Substitutions in a minibinder against a Caldalkalibacillus transposase zinc-finger protein

The target is the transposase IS204/IS1001/IS1096/IS1165 zinc-finger domain-containing protein from Caldalkalibacillus.

Target sequence: MKTDIRLPLGLPEFTVLKQEITENKVVIQVETMDPPERCPYCGFQELKKHDQRLRRVRDLPIHNRPVYLIIQLKRWHCTNCQEIFDEHLPSVPKSKHQTHRFRKYVFDMCHGVTISYVSRQVHLPYKTGVGHCGWFSR

Starting minibinder sequence: SLLEFAREELLEEFPDNEEFVDEVLDMAEKIAEKLGITDPESFEETVDIVLDQFESGDKDFLEEMLENLEQ

The predicted pose of the binder on its target:
Amino acid sequence: MKTDIRLPLGLPEFTVLKQEITENKVVIQVETMDPPERCPYCGFQELKKHDQRLRRVRDLPIHNRPVYLIIQLKRWHCTNCQEIFDEHLPSVPKSKHQTHRFRKYVFDMCHGVTISYVSRQVHLPYKTGVGHCGWFSR
Amino acid sequence: SLLEFAREELLEEFPDNEEFVDEVLDMAEKIAEKLGITDPESFEETVDIVLDQFESGDKDFLEEMLENLEQ
Repeated sequence: MKTDIRLPLGLPEFTVLKQEITENKVVIQVETMDPPERCPYCGFQELKKHDQRLRRVRDLPIHNRPVYLIIQLKRWHCTNCQEIFDEHLPSVPKSKHQTHRFRKYVFDMCHGVTISYVSRQVHLPYKTGVGHCGWFSR
Repeated sequence: SLLEFAREELLEEFPDNEEFVDEVLDMAEKIAEKLGITDPESFEETVDIVLDQFESGDKDFLEEMLENLEQ
């Protein structure tokens, strides 16, 4: 007899490697499912995995718990032009530590409430909350 | 030097707990070695991830992750 349910993550480029749910947070280790098809600089298809790194990214809360994605982010080497590049993450803005949907969620909450209230509701530092509200209001 | 810089910063935050600082850095180094991380920015992010998990008492998550990492 199953005592749990399974729901799609809603971030289609990712496969889940491990998840952990505690009283205070949800941590989900992910990596991308598909390798890049072409070099973004020259368009050639002969790519080799160069290395990996970890990036921690906030995503939408689950049951009022903050959700952290730990992404095994791959870097690739193009054998034609010798450039090294990060894999593309459609759900995460380049060089940012929040998903697009989390940023929109914070922005939507900024309408009609104070930034301090939003920061407390989504468990972000006050300065980070200010930035999110400013980004989407433009 | 990456390790030395990171240790100095962590000791400023946790001046009375050198053992904790060394545990965080040991885990971060192991992860960095497995993943091929050699640049300062990526190493610092790895240290931050390990620190956050250790502060919440969630060392087992990282230990399992380390065991499953491929080189």

All structures and binding effects described here are computational predictions, and none comes from an experiment.

Design 1. With phenylalanine in place of binder Leu35, leucine in place of Glu45 and valine in place of Glu64, predicted binding is far weaker. Originally, Leu35 in helix 2 rests against target Gln52 and Leu54, while Glu45 in helix 3 and Glu64 in helix 4 form salt bridges with target Arg55 and Lys18, respectively. The variant cannot be placed reliably on the target. Losing both charge pairs may contribute, and the starting design is retained.

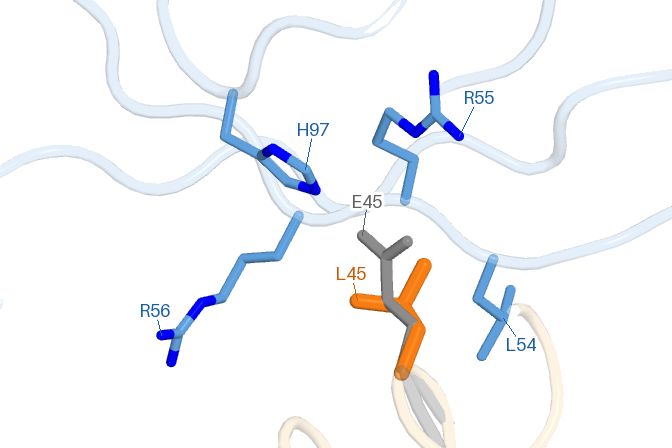
Leucine in place of Glu45, overlaid on the earlier pose, with the old side chain gray, the new one orange and target Leu54, Arg55, Arg56 and His97 blue. Throughout, dashed lines are the polar contacts of just the one model drawn; the text goes by what most predictions agree on, which may be fewer bonds.

Design 2. Tyrosine in place of Gly36 leaves computed binding about the same. This loop position goes from grazing target Asp51 to lying against it, and binder Leu69 meets target Gln72, but binder Gln53 loses its hydrogen bond to target Lys25. These changes may offset one another, and glycine stays.

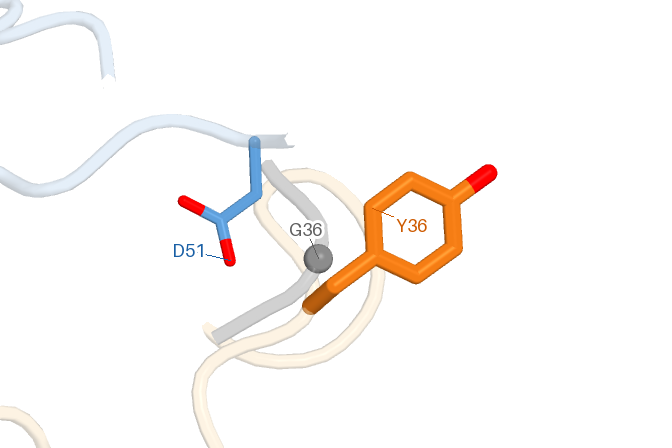
Tyrosine in place of Gly36, beside target Asp51.

Design 3. Glutamine in place of Ile49 is predicted to be very harmful. The isoleucine, in helix 3, sits against Leu54 and Arg56 on a target strand, and no dependable complex emerges without it. A polar amide is probably a poor cover for the hydrophobic leucine, and the substitution is dropped.

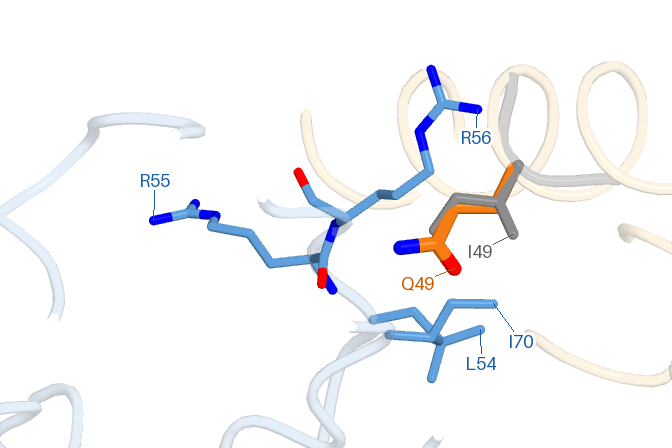
Glutamine in place of Ile49, overlaid on the earlier pose near target Leu54, Arg55, Arg56 and Ile70.

Design 4. A design with alanine in place of Glu64, leucine in place of Met65 and glutamine in place of Glu70 is far inferior by the score and is discarded. Its position on the target is uncertain. Alanine cannot keep the salt bridge to target Lys18, and branched leucine may fit against target Gln29 less well than flexible methionine. Binder Glu70 has no stable contact to lose.

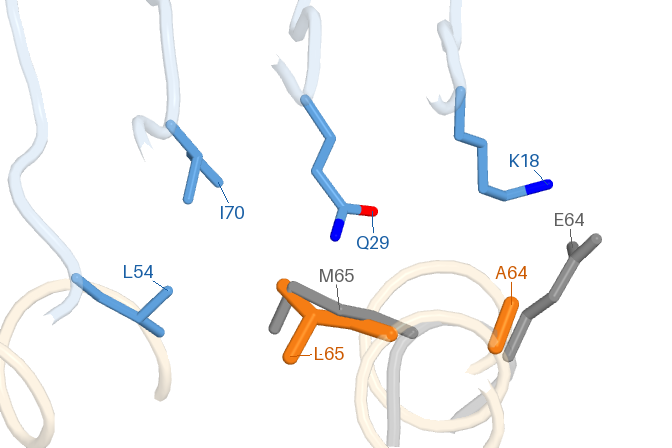
Leucine in place of Met65 and alanine in place of Glu64, with target Lys18, Gln29, Leu54 and Ile70.

Design 5. With isoleucine in place of Leu69, computed binding goes up, making this the best design so far. Leucine, near the binder's C terminus, only brushes target Gln72, whereas isoleucine also lightly touches target Gln29 and Gln52. Neighbouring binder Glu70 gains a backbone hydrogen bond to target Gln52, so the benefit may come from a better seated tail.

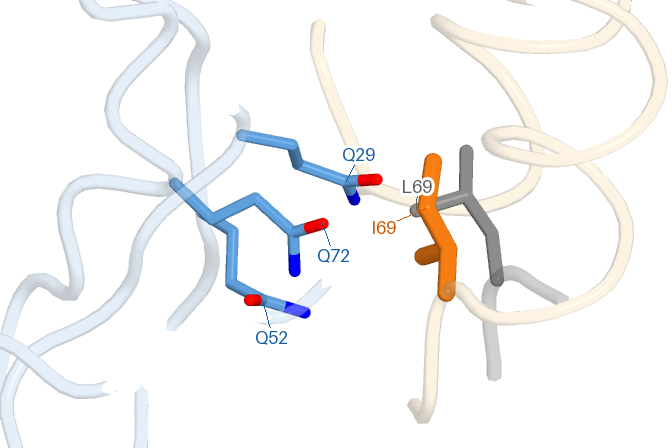
Isoleucine in place of Leu69, near target Gln29, Gln52 and Gln72.

Design 6. Threonine in place of Ile37 makes predicted binding much stronger and is carried forward. This loop residue trades packing against target Arg53 for a hydrogen bond to the backbone of target Gln52, suggesting that a small polar side chain suits this strand. The gain comes even though binder Asp39 approaches the like-charged target Asp51, binder Glu45 loses its hydrogen bonds to target Arg56 and His97, and the tail's new hydrogen bond disappears.

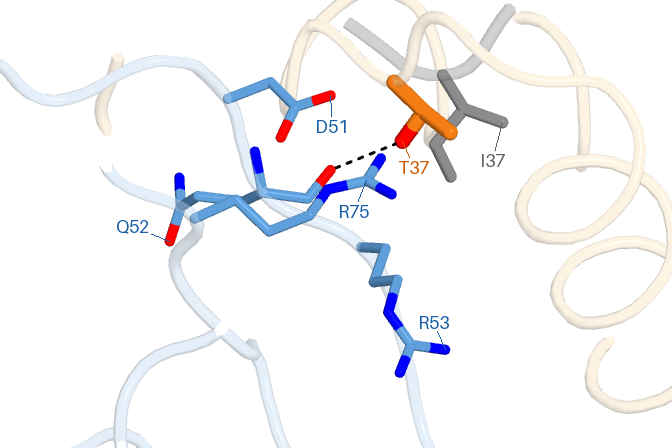
Threonine in place of Ile37, with target Asp51, Gln52, Arg53 and Arg75.

Design 7. With serine in place of Thr37 and leucine in place of both Ser42 and Glu45, computed binding goes down sharply. In the best design so far, Ser42 touches target Arg53 and hydrogen-bonds to target Arg75, while Glu45 pairs with Arg53. Leucine side chains can supply neither polar interaction, which may explain why no credible bound arrangement is found. The effect of serine cannot be separated, and none of the three is kept.

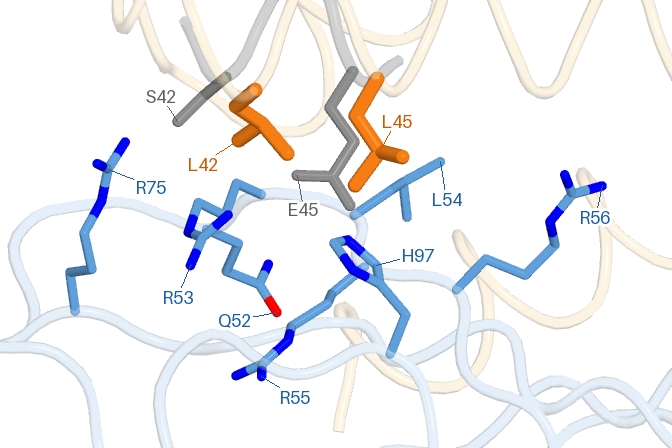
Leucines in place of Ser42 and Glu45, overlaid on the earlier pose near target Arg53, Arg55, Arg56, Arg75 and His97.

Design 8. Isoleucine in place of Thr37, together with aspartate in place of Glu45, gives far weaker predicted binding and is rejected. Isoleucine returns to target Arg53 at the cost of the hydrogen bond to target Gln52, and binder Ser42 loses its packing against that arginine. Aspartate preserves the salt bridge to Arg53, so undoing the threonine substitution could account for much of the loss.

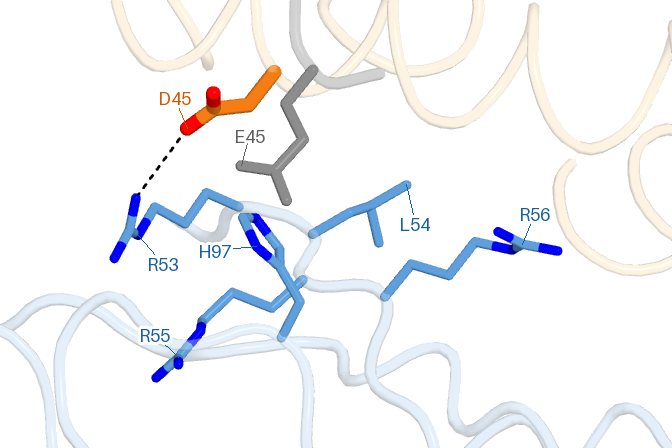
Aspartate in place of Glu45, with target Arg53, Leu54, Arg55, Arg56 and His97.

Design 9. Leucine in place of Gln53 and methionine in place of Asp58 are jointly predicted to be helpful, and both are adopted. Leucine gives up a hydrogen bond to target Lys25 and settles against target Val27. Methionine removes a negative charge near target Glu20 and lies across that residue, Thr22 and Val27. Less repulsion and more nonpolar contact plausibly both help. In addition, binder Asp52 pairs with target Lys25, binder Phe61 reaches target Gln19, and binder Glu45 regains its hydrogen bond to the target Arg56 backbone.

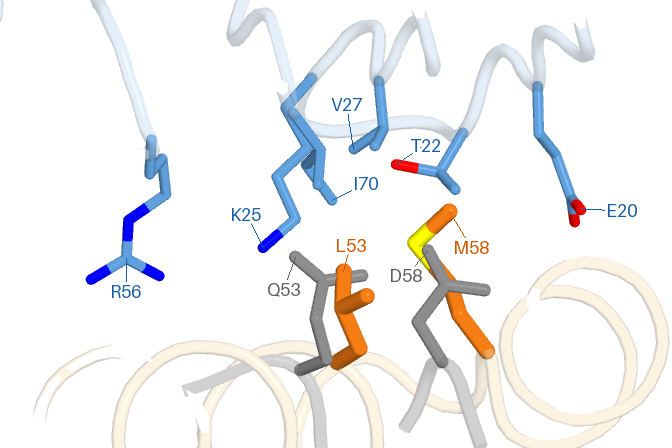
Methionine in place of Asp58 and leucine in place of Gln53, near target Glu20, Thr22, Lys25, Val27 and Ile70.

Design 10. Combining isoleucine in place of Phe54, alanine in place of Leu62 and glutamine in place of Glu70 is superior by the score, and all three are carried forward. Binder positions 54 and 62 make no lasting target contact before or after, and position 70 shows a backbone hydrogen bond to target Gln52 with either residue. The effect may be indirect, through repacking of helices 3 and 4, since binder Leu53 now reaches target Ile70 and binder Met65 reaches target Leu54 and Ile70.

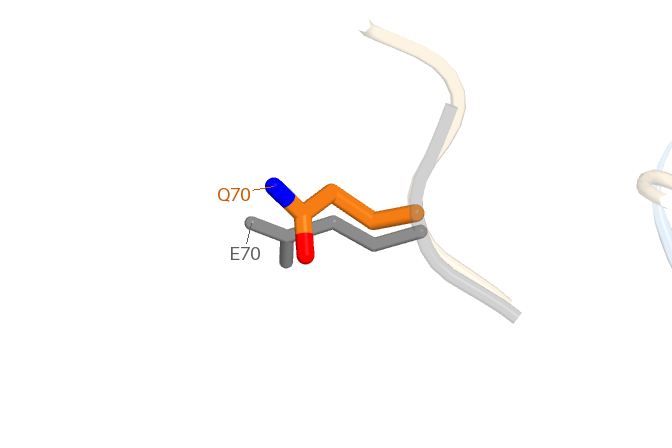
Glutamine in place of Glu70, with no target residue near enough to draw.

Design 11. Predicted binding is much weaker with leucine in place of Thr37, tryptophan in place of Ile49 and tyrosine in place of Met65. Thr37 by now touches the target only lightly, but Ile49 and Met65 both cover target Leu54 and Ile70. Two bulky rings may overcrowd that shared patch, although the variant has no trustworthy bound model to confirm this. It is set aside.

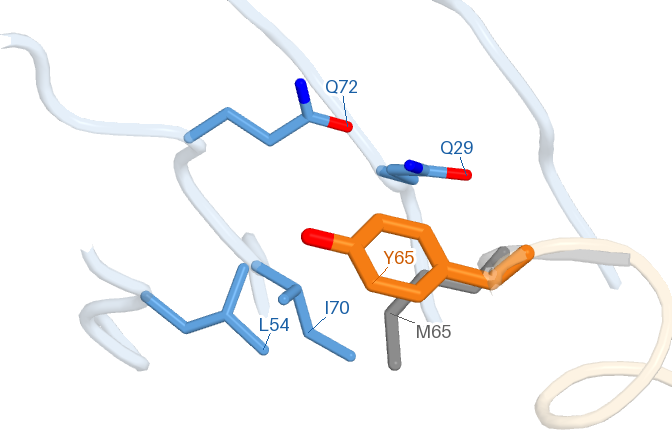
Tyrosine in place of Met65, overlaid on the earlier pose with target Gln29, Leu54, Ile70 and Gln72.

Design 12. Methionine in place of Glu45 is predicted to be harmless, but brings no gain and is not kept. Glutamate lies against target Arg55 and hydrogen-bonds to target His97 and the Arg56 backbone, whereas methionine merely skims the strand. Binder Ile31 and Met65 also leave target Leu54, and binder Asp52 loses its salt bridge to target Arg56. The contacts do not explain why these losses are tolerated.

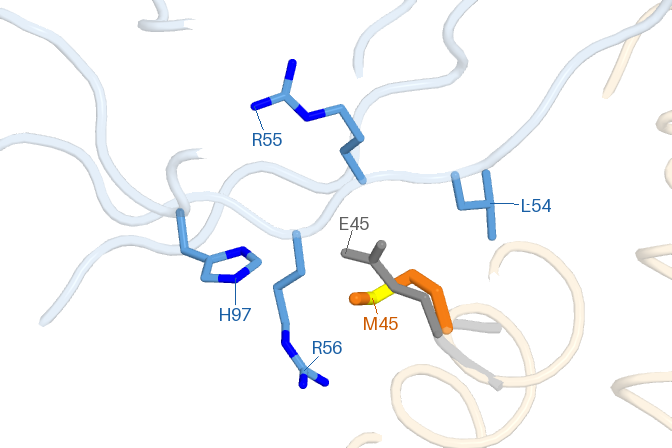
Methionine in place of Glu45, beside target Leu54, Arg55, Arg56 and His97.

Design 13. With tyrosine in place of Ser42 and arginine in place of Phe61, computed binding drops steeply, and neither is retained. Tyrosine keeps the contact with target Arg53 and adds a hydrogen bond, but binder Asp39 loses its salt bridge to target Arg75. Phe61 in helix 4 spans target Lys18, Gln19, Glu20 and Val27. Arginine pairs with Glu20 but gives up the rest of that packing and brings positive charge near Lys18, a plausible though unisolated cause of the decline.

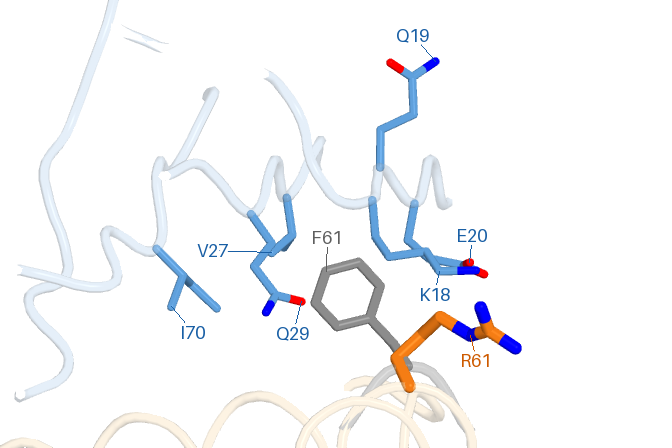
Arginine in place of Phe61, near target Lys18, Gln19, Glu20 and Val27.

Design 14. Valine in place of Thr46 is about level by the score. It turns a glancing touch from helix 3 into firmer contact with target Leu54, while binder Ile31 loses contact with the same leucine. One nonpolar contact appears to replace another, and threonine remains.

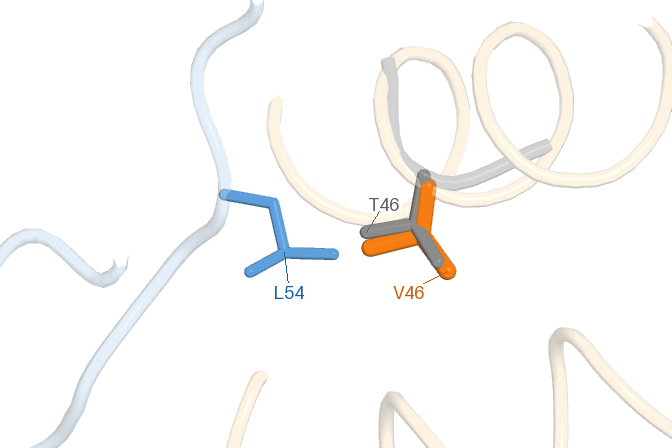
Valine in place of Thr46, beside target Leu54.

Design 15. Isoleucine in place of Leu35 with tyrosine in place of Asp52 is predicted to be strongly harmful, and the pair is dropped. Isoleucine still meets target Gln52 and Arg53, but loses target Leu54 and the backbone-to-backbone hydrogen bond with Gln52. Tyrosine lies against target Lys25, Arg56 and Tyr68, where aspartate forms salt bridges with the first two. Added packing, here and from binder Ile49 and Met58, apparently fails to compensate, as does a salt bridge from binder Glu45 to target Arg55.

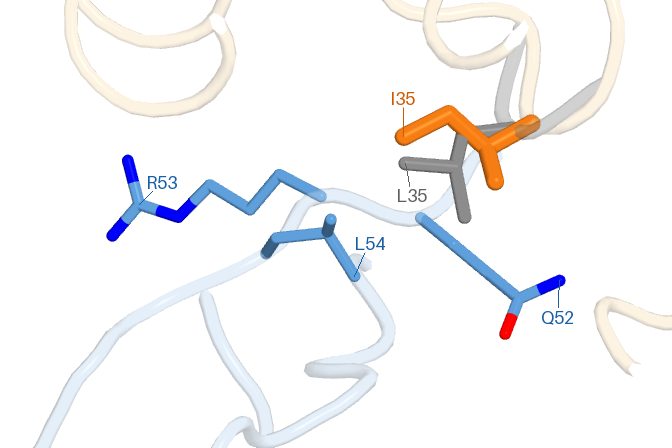
Isoleucine in place of Leu35, with target Gln52, Arg53 and Leu54.

Design 16. A design with alanine in place of Asp39, aspartate in place of Glu45 and proline in place of Glu64 is greatly inferior by the score and is not pursued. The salt bridges to target Arg75 and Lys18 vanish, the shorter aspartate misses the hydrogen bonds to target Arg56 and His97, and binder Met65 leaves target Leu54. Proline may also distort helix 4. New contacts from binder Asn68 to target Leu17 and from binder Gln71 to target Lys49 seem insufficient to offset this.

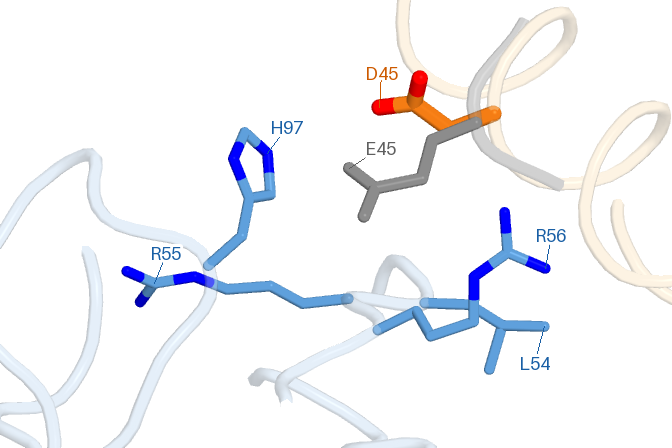
Aspartate in place of Glu45, near target Leu54, Arg55, Arg56 and His97.

Design 17. Glutamate in place of Gln70 leaves predicted binding essentially unchanged, and glutamine stays. The hydrogen bond to target Gln52 uses the binder backbone and survives, although binder Ile31 slips off target Leu54. This reversal suggests that the gain in design 10 arises from binder Ile54, Ala62 or both.

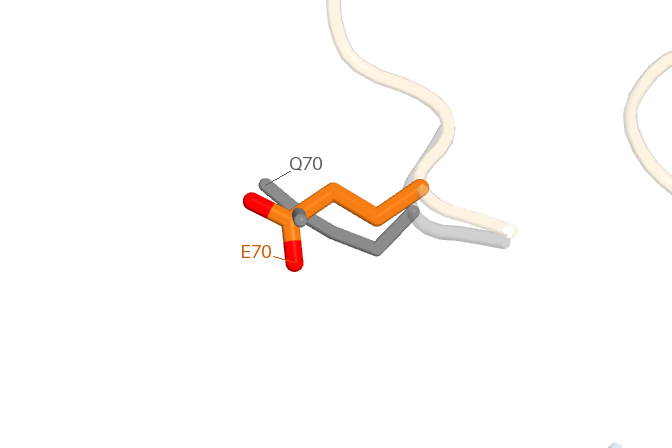
Glutamate in place of Gln70, with no target residue close enough to show.

Design 18. With glutamine in place of Asp39, computed binding holds about steady, and the substitution is not adopted. The loop residue exchanges its salt bridge with target Arg75 for packing against it, suggesting that this charge pair is dispensable when contact is maintained.

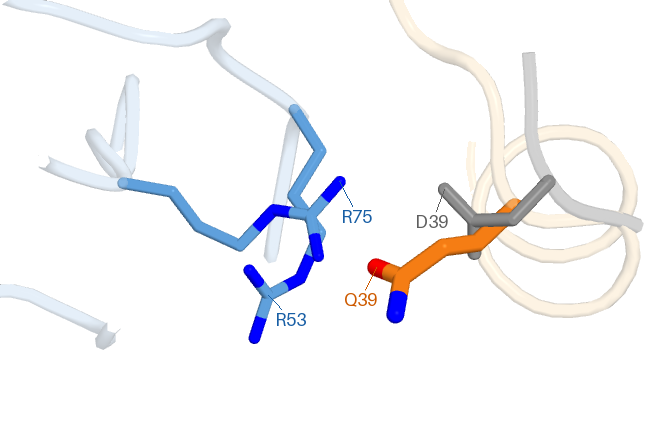
Glutamine in place of Asp39, with target Arg53 and Arg75.

The best design overall is design 10, which carries Thr37, Leu53, Ile54, Met58, Ala62, Ile69 and Gln70. Its predicted binding is far stronger than that of the starting design, and its interface is modelled with confidence.

Final sequence: SLLEFAREELLEEFPDNEEFVDEVLDMAEKIAEKLGTTDPESFEETVDIVLDLIESGMKDFAEEMLENIQQ

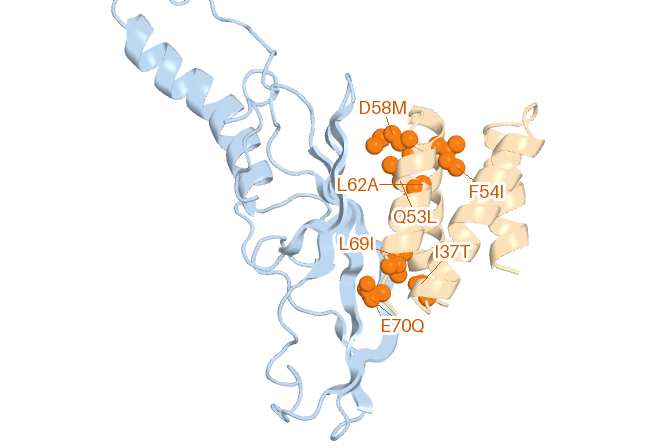
The whole final complex, with the target pale blue, the binder pale orange and side chains that differ from the start as orange spheres.

The predictions favor a binder that covers target Val27, Leu54 and Ile70 with nonpolar side chains, supplied here by Ile31, Leu35, Ile49, Leu53, Met58, Phe61 and Met65. Around this patch, binder Asp52 pairs with target Lys25 and Arg56, binder Ser56 hydrogen-bonds to that lysine, and binder Glu64 pairs with target Lys18. The backbones of binder Leu35 and Gln70 hydrogen-bond to target Gln52. Single substitutions favor isoleucine at binder position 69 and especially threonine at 37, although the threonine's hydrogen bond does not persist in the final model. Smaller residues at binder positions 54 and 62, tested together, may help the helices settle, while methionine at 45, valine at 46, glutamine at 39 and glutamate at 70 are each tolerated.

The clearest thing to avoid is a polar residue such as glutamine at binder position 49. With less certainty, because the substitutions come in groups, the predictions also disfavor large aromatic rings at 49 and 65, replacing Leu35, removing the acids at 52 and 64, and placing like charges beside target Lys18 or Glu20.